# Editing a minibinder against a DUF7704 protein

Our target is a DUF7704 domain-containing protein from Sordariomycetes.

Target sequence: MAPAHLTFRLPLAYRLFFLFLEPISALVGAFYTHFRQQRYLELLDTATAPAQVPRGTAVAMSQLANMYFFFAINEALVLRSTRDLRVWRSVLLVLLIADFGHLYSMKELGPAIYYNVTGWNAGDIGNVPWVYAGATLRMCFLAGVGL

Starting binder: NEEEEEKEEEKFETEDEIEEAVAIMGAPILYLIMGGGNPEGRAAATEIFKEAAKRFTELMKKLAALN

Nothing here was measured in a laboratory: the structures and the outcomes are all computed predictions.

## E19L/V22S

We begin in the binder's first helix, where E19 forms a salt bridge with target R15, and both E19 and V22 rest against target L16 and F20. With E19L/V22S, predicted binding is far weaker, and no reliable complex emerges. Leucine cannot pair with arginine, and serine offers little to a greasy patch, so either edit could be responsible.

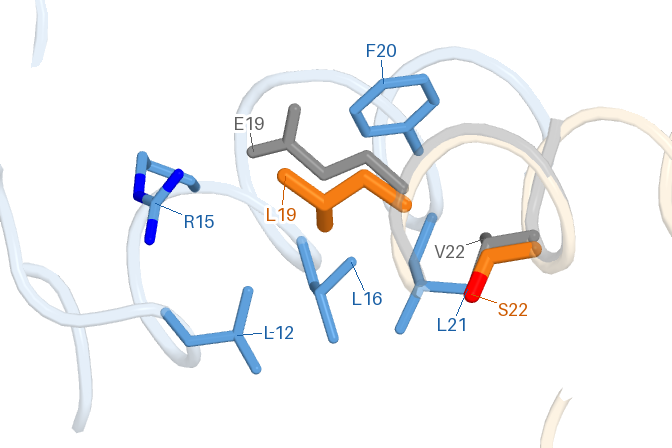
E19L/V22S is overlaid on the earlier pose, with old side chains gray, new ones orange, and target L12, R15, L16, F20 and L21 blue. Only one of the repeated predictions is pictured each time, with dashes for its possible hydrogen bonds; the discussion ignores those that don't recur across predictions.

## F12P/E15D

Binder F12 lies against target L6 and R9 and makes a backbone hydrogen bond to R9. Binder E15 pairs with target R9 and R15 and touches L12. The F12P/E15D candidate ranks far lower, with no dependable placement on the target. Proline probably distorts the helix, and the shorter aspartate may struggle to reach both arginines.

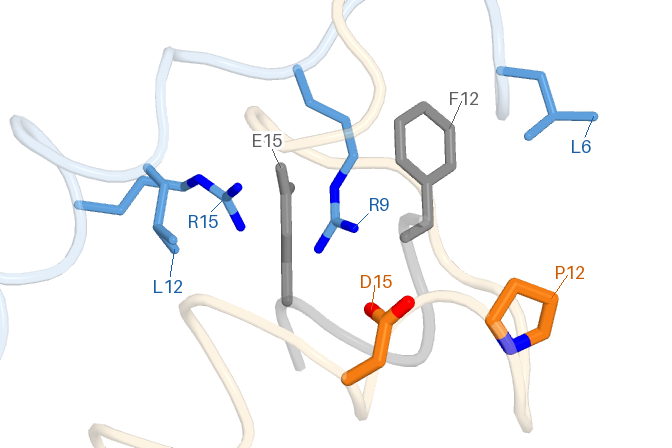
F12P/E15D is laid onto the earlier pose beside target L6, R9, L12 and R15.

## I18L/E19D

Now take I18L/E19D, which reshapes the side chain touching target L12 and L16 and shortens the acid paired with target R15. Predicted affinity falls sharply, and the binder's position becomes uncertain. Both edits preserve chemical class, which suggests that shape or reach matters at one or both sites.

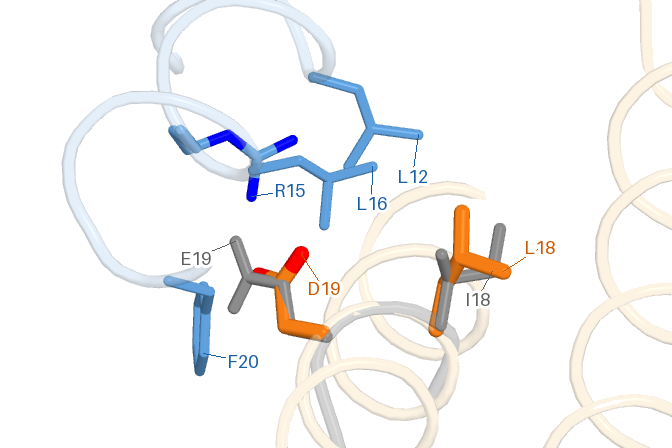
I18L/E19D appears on the earlier pose with target L12, R15, L16 and F20.

## E15M/I18V

Here methionine replaces the glutamate that bridges target R9 and R15, and valine replaces the isoleucine on target L12 and L16. This candidate ranks much lower and yields no convincing complex. Losing the charge is a plausible cause, though the smaller valine could also leave a gap beside the leucines.

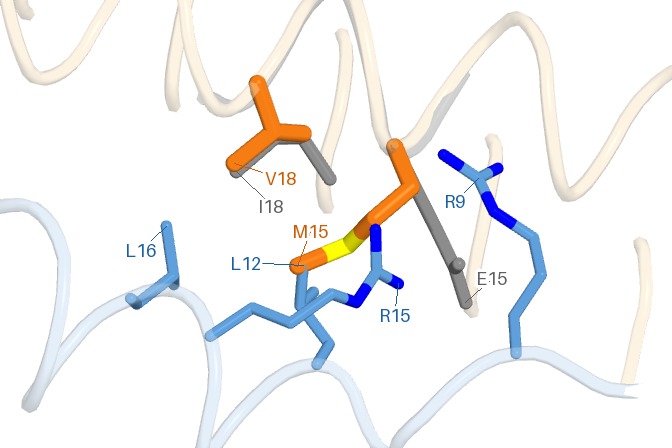
Target R9, L12, R15 and L16 surround E15M/I18V, placed on the earlier pose.

## D16N/E19D

Binder D16 makes a salt bridge with target R9, as binder E19 does with target R15. What happens when we neutralize the first acid and shorten the second? Predicted affinity decreases steeply, leaving no trustworthy structure to inspect. Both charge pairs may suffer, but we cannot separate their contributions.

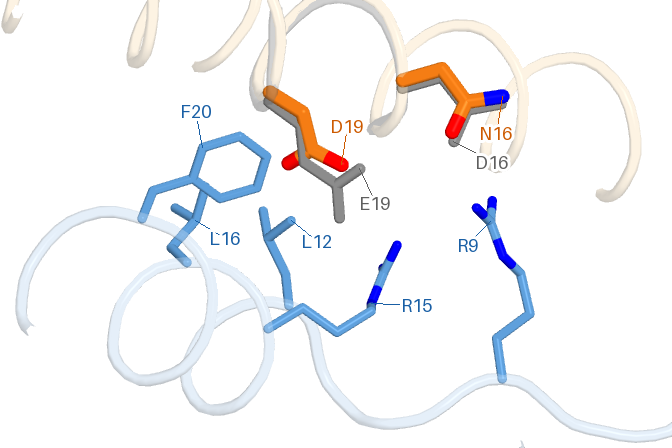
D16N/E19D is superimposed on the earlier pose near target R9, L12, R15, L16 and F20.

## I18L/I33F

This candidate edits two isoleucines: I18, on target L12 and L16, and I33, farther along the helix on target V28 and Y32. Predicted binding is much weaker, and the binding arrangement is unresolved. Leucine's different branching may fit poorly, or the phenylalanine ring may be too bulky. The starting design is still the current lead.

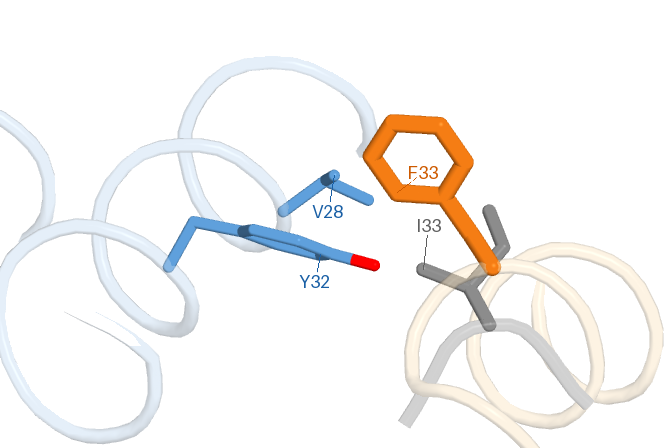
I33F is shown with target V28 and Y32.

## E8L/F12Y

Binder E8 has no consistent partner on the target, while F12 sits against target L6 and R9. With E8L/F12Y, the candidate ranks higher and becomes the current lead, so we carry both edits forward.

The new L8 packs against target L6, and binder E5 now touches that leucine too. Binder Y12 keeps the contacts phenylalanine made and adds a hydrogen bond to the backbone of target T7, presumably through its hydroxyl. Better coverage of the leucine and the extra bond could both help, and neither edit is tested alone.

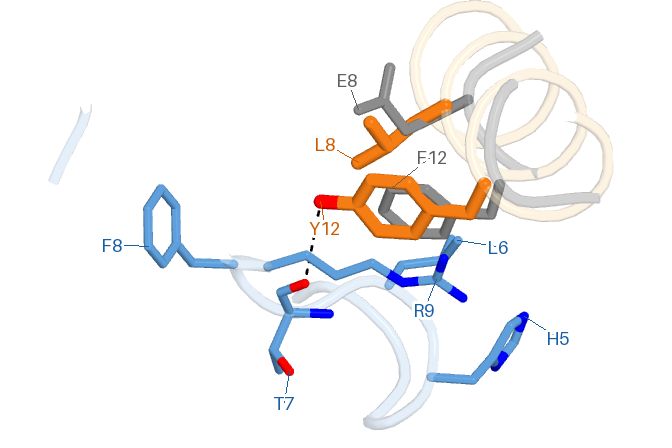
E8L/F12Y is drawn alongside target H5, L6, T7, F8 and R9.

## E5K/E15V

Next we reverse the charge of E5, which touches target L6, and put valine in place of E15, the partner of target R9 and R15. Predicted affinity falls far below that of the current lead, and the binder has no clear placement. Valine cannot form salt bridges and is less comfortable in a helix, while lysine may be unwelcome near a positively charged stretch of the target.

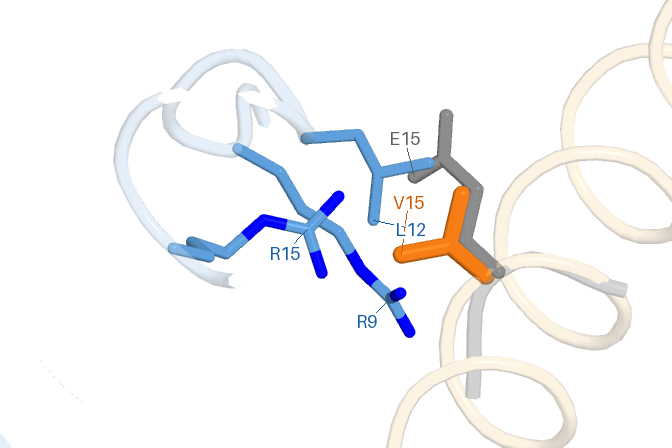
E15V is mapped onto the earlier pose with target R9, L12 and R15.

## A23V

Binder A23 presents a single methyl group to target F20, and A23V enlarges it. Predicted binding is weaker. Valine still touches the same ring, so the contacts alone do not explain the result. A branched side chain may fit less easily here, or we may be losing alanine's strong preference for a helix.

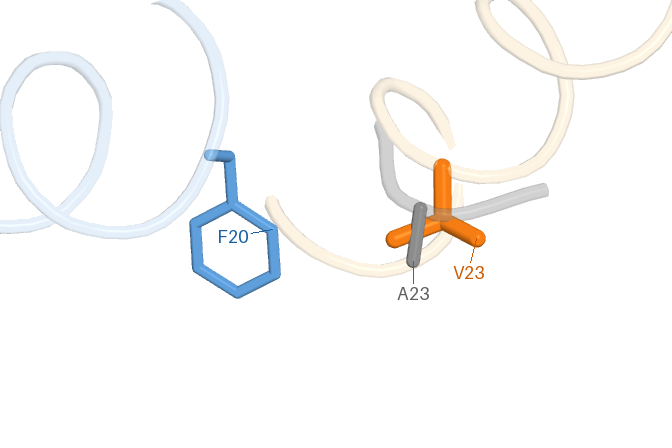
A23V is shown next to target F20.

## E19Q/L63I

In the current lead, E19 pairs with target R15 and leans on F20, while binder L63, in the second helix, only grazes target L12. E19Q/L63I ranks far lower, without a credible bound structure. Glutamine keeps glutamate's length and removes its charge, so the salt bridge is the natural suspect, although we cannot exclude an effect of L63I on the fold.

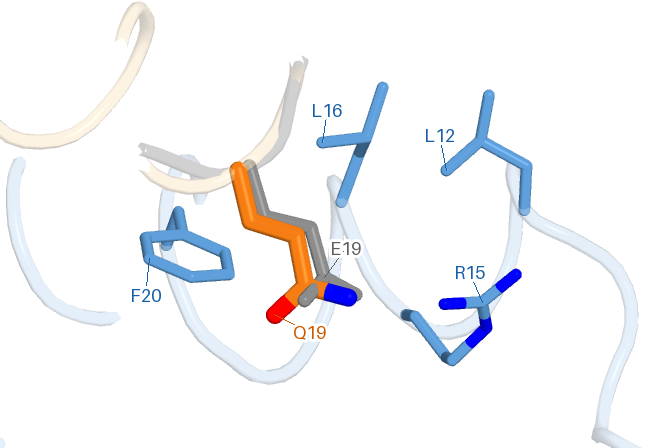
E19Q sits on the earlier pose among target L12, R15, L16 and F20.

## D16E/M34L

D16E lengthens the acid paired with target R9, and M34L puts a branched side chain where methionine meets target F31. We get a large decrease in predicted affinity. Yet binder E16 keeps the salt bridge and also packs against the arginine, and binder L34 still touches the ring. The contacts offer no clear explanation, a reminder that keeping the same partners does not guarantee an equally good fit.

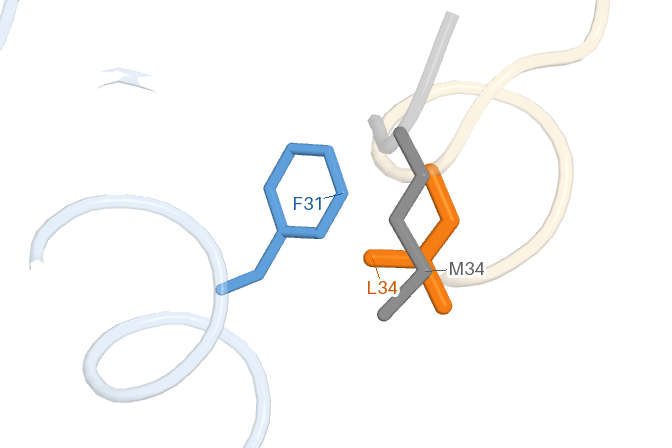
M34L appears beside target F31.

## E5K/E15P

We return to E5, on target L6, and E15, on target R9, R15 and L12, this time with lysine and proline. Predicted binding is far weaker, and the model settles on no reliable arrangement. Proline removes the acid and probably disrupts the helix. Every candidate that replaces E15 has now fared badly, though always with a second edit present.

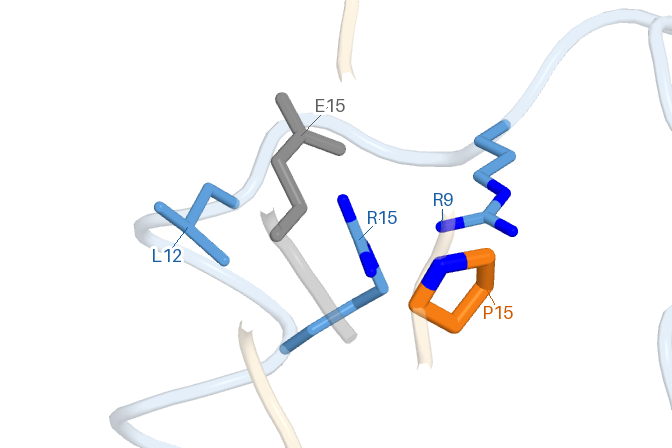
E15P is overlaid on the earlier pose near target R9, L12 and R15.

## E9L/L30Y

Binder E9 lies against target L6, and binder L30 spans target I24 and L27. With E9L/L30Y, the candidate ranks much lower. The new leucine keeps the contact with target L6, but the tyrosine holds only target L27 and loses I24. That hints that a large ring with a polar tip suits this aliphatic patch poorly, although E9L may share the cost.

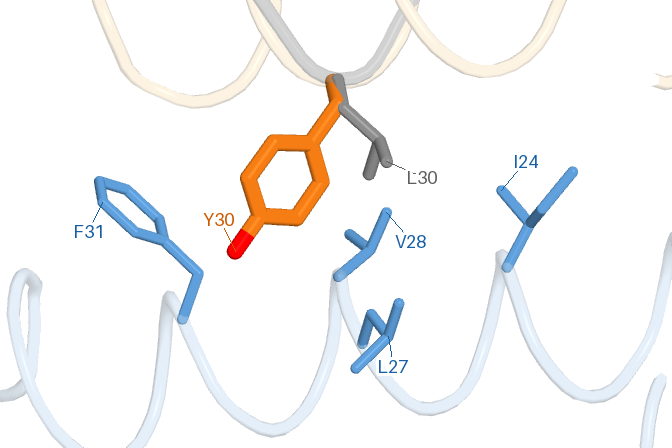
L30Y is drawn with target I24, L27, V28 and F31.

## A44L

A44 sits in the binder's second helix and makes no regular contact with the target. After A44L, predicted affinity is essentially unchanged. Leucine finds no lasting partner either, so the added bulk probably lies outside the interface. The current lead keeps its alanine.

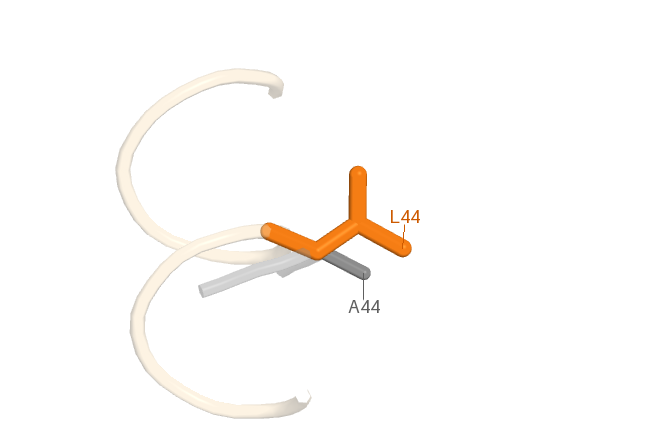
A44L is shown with no target residue near enough to draw.

## D16R/A23I

Now arginine replaces D16, the partner of target R9, and isoleucine replaces A23, on target F20. Predicted affinity falls steeply, and no well-defined complex results. Two facing arginines would be expected to repel, and isoleucine may repeat the difficulty we saw with valine at binder position 23.

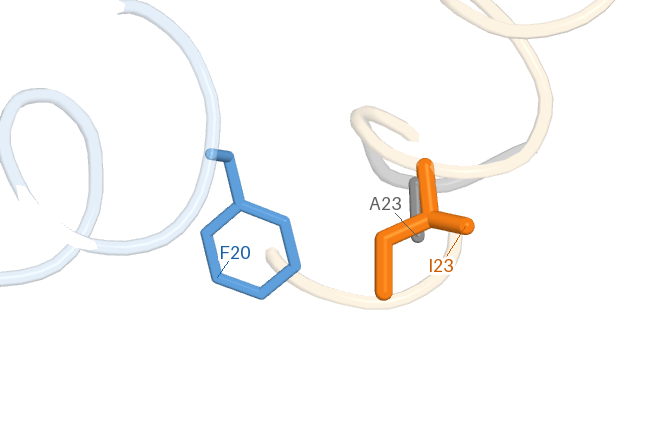
D16R/A23I's A23I edit is placed on the earlier pose beside target F20.

## I29F

I29 lies in the binder's first helix without a persistent target contact, and I29F gives it an aromatic ring. Predicted affinity rises, and this candidate becomes the current lead. The phenylalanine packs against target I24. Because the edit stands alone, we can credit it with the gain, probably because the ring reaches hydrophobic surface that isoleucine could not.

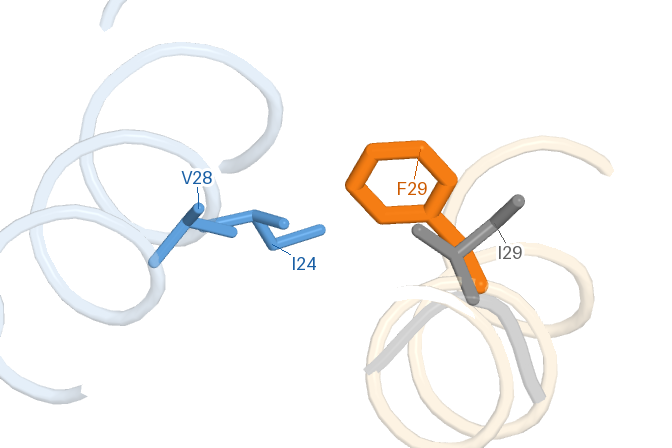
I29F is shown with target I24 and V28.

## P28A/I33V

Binder P28 has no stable contact with the target, and binder I33 now rests on target V28. With P28A/I33V, predicted binding is stronger, and we keep both edits.

Binder A28 still has no regular partner, while V33 touches target V28 and Y32. Elsewhere, binder E15 regains a salt bridge with target R9, binder M34 picks up target L27, and binder F29 leaves target I24 and is found against V28. Removing proline may let the helix settle differently, and the smaller valine may sit more snugly, but we cannot divide the credit.

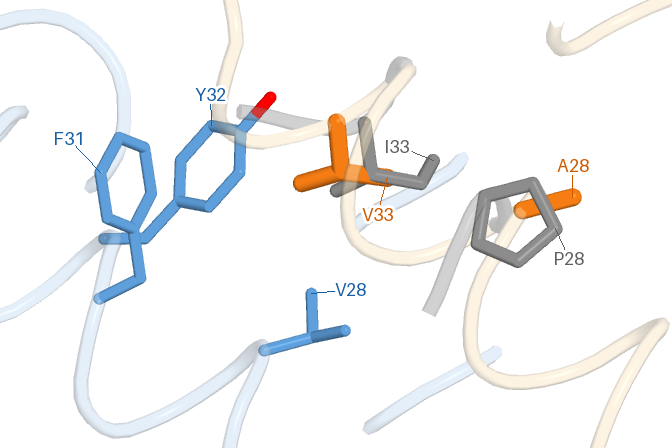
P28A/I33V is drawn near target V28, F31 and Y32.

## E8L/F12Y/P28A/I29F/I33V

That candidate is the best overall. It ranks far higher than the starting design, and its interface is predicted with confidence.

Final binder: NEEEEEKLEEKYETEDEIEEAVAIMGAAFLYLVMGGGNPEGRAAATEIFKEAAKRFTELMKKLAALN

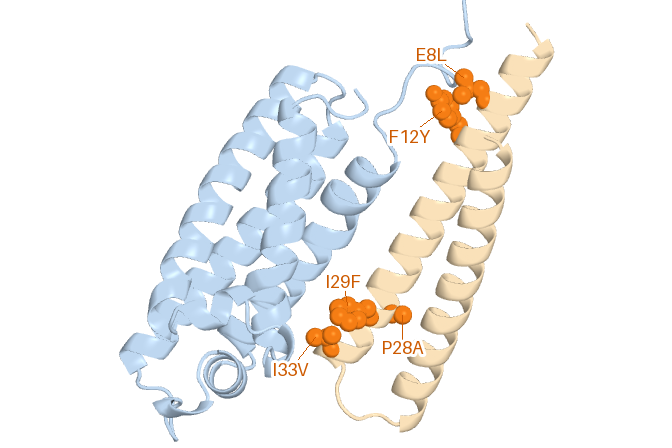
The whole final complex shows the target in pale blue and the binder in pale orange, with side chains that differ from the start as orange spheres.

So what does this target want? The predictions favor one long binding helix whose chemistry changes along its length. Against the target's loop from H5 to R9, they favor binder E5, L8 and E9 gathered around target L6, with a tyrosine at binder position 12 that can both pack and hydrogen-bond to the backbone of target T7.

In the middle, they favor keeping the binder's acids E15, D16 and E19 opposite target R9 and R15. Beside them, the nonpolar I18 and V22 and the small A23 cover target L12, L16 and F20.

Farther along, they favor hydrophobic side chains against target I24, L27, V28, F31 and Y32. The binder supplies an aromatic F29, an aliphatic L30, a compact V33 and a flexible M34, with alanine replacing the proline just before them.

The predictions argue against enlarging binder A23 with a branched side chain. They also discourage neutralizing, reversing or resizing the three acids, reshaping I18, making V22 polar, swapping M34 for leucine, and putting proline at binder positions 12 or 15 or aromatic rings at 30 or 33. Those warnings come from paired edits, so each is less certain on its own. The improvements all come from either side of the charged middle, and leave its residues as they were.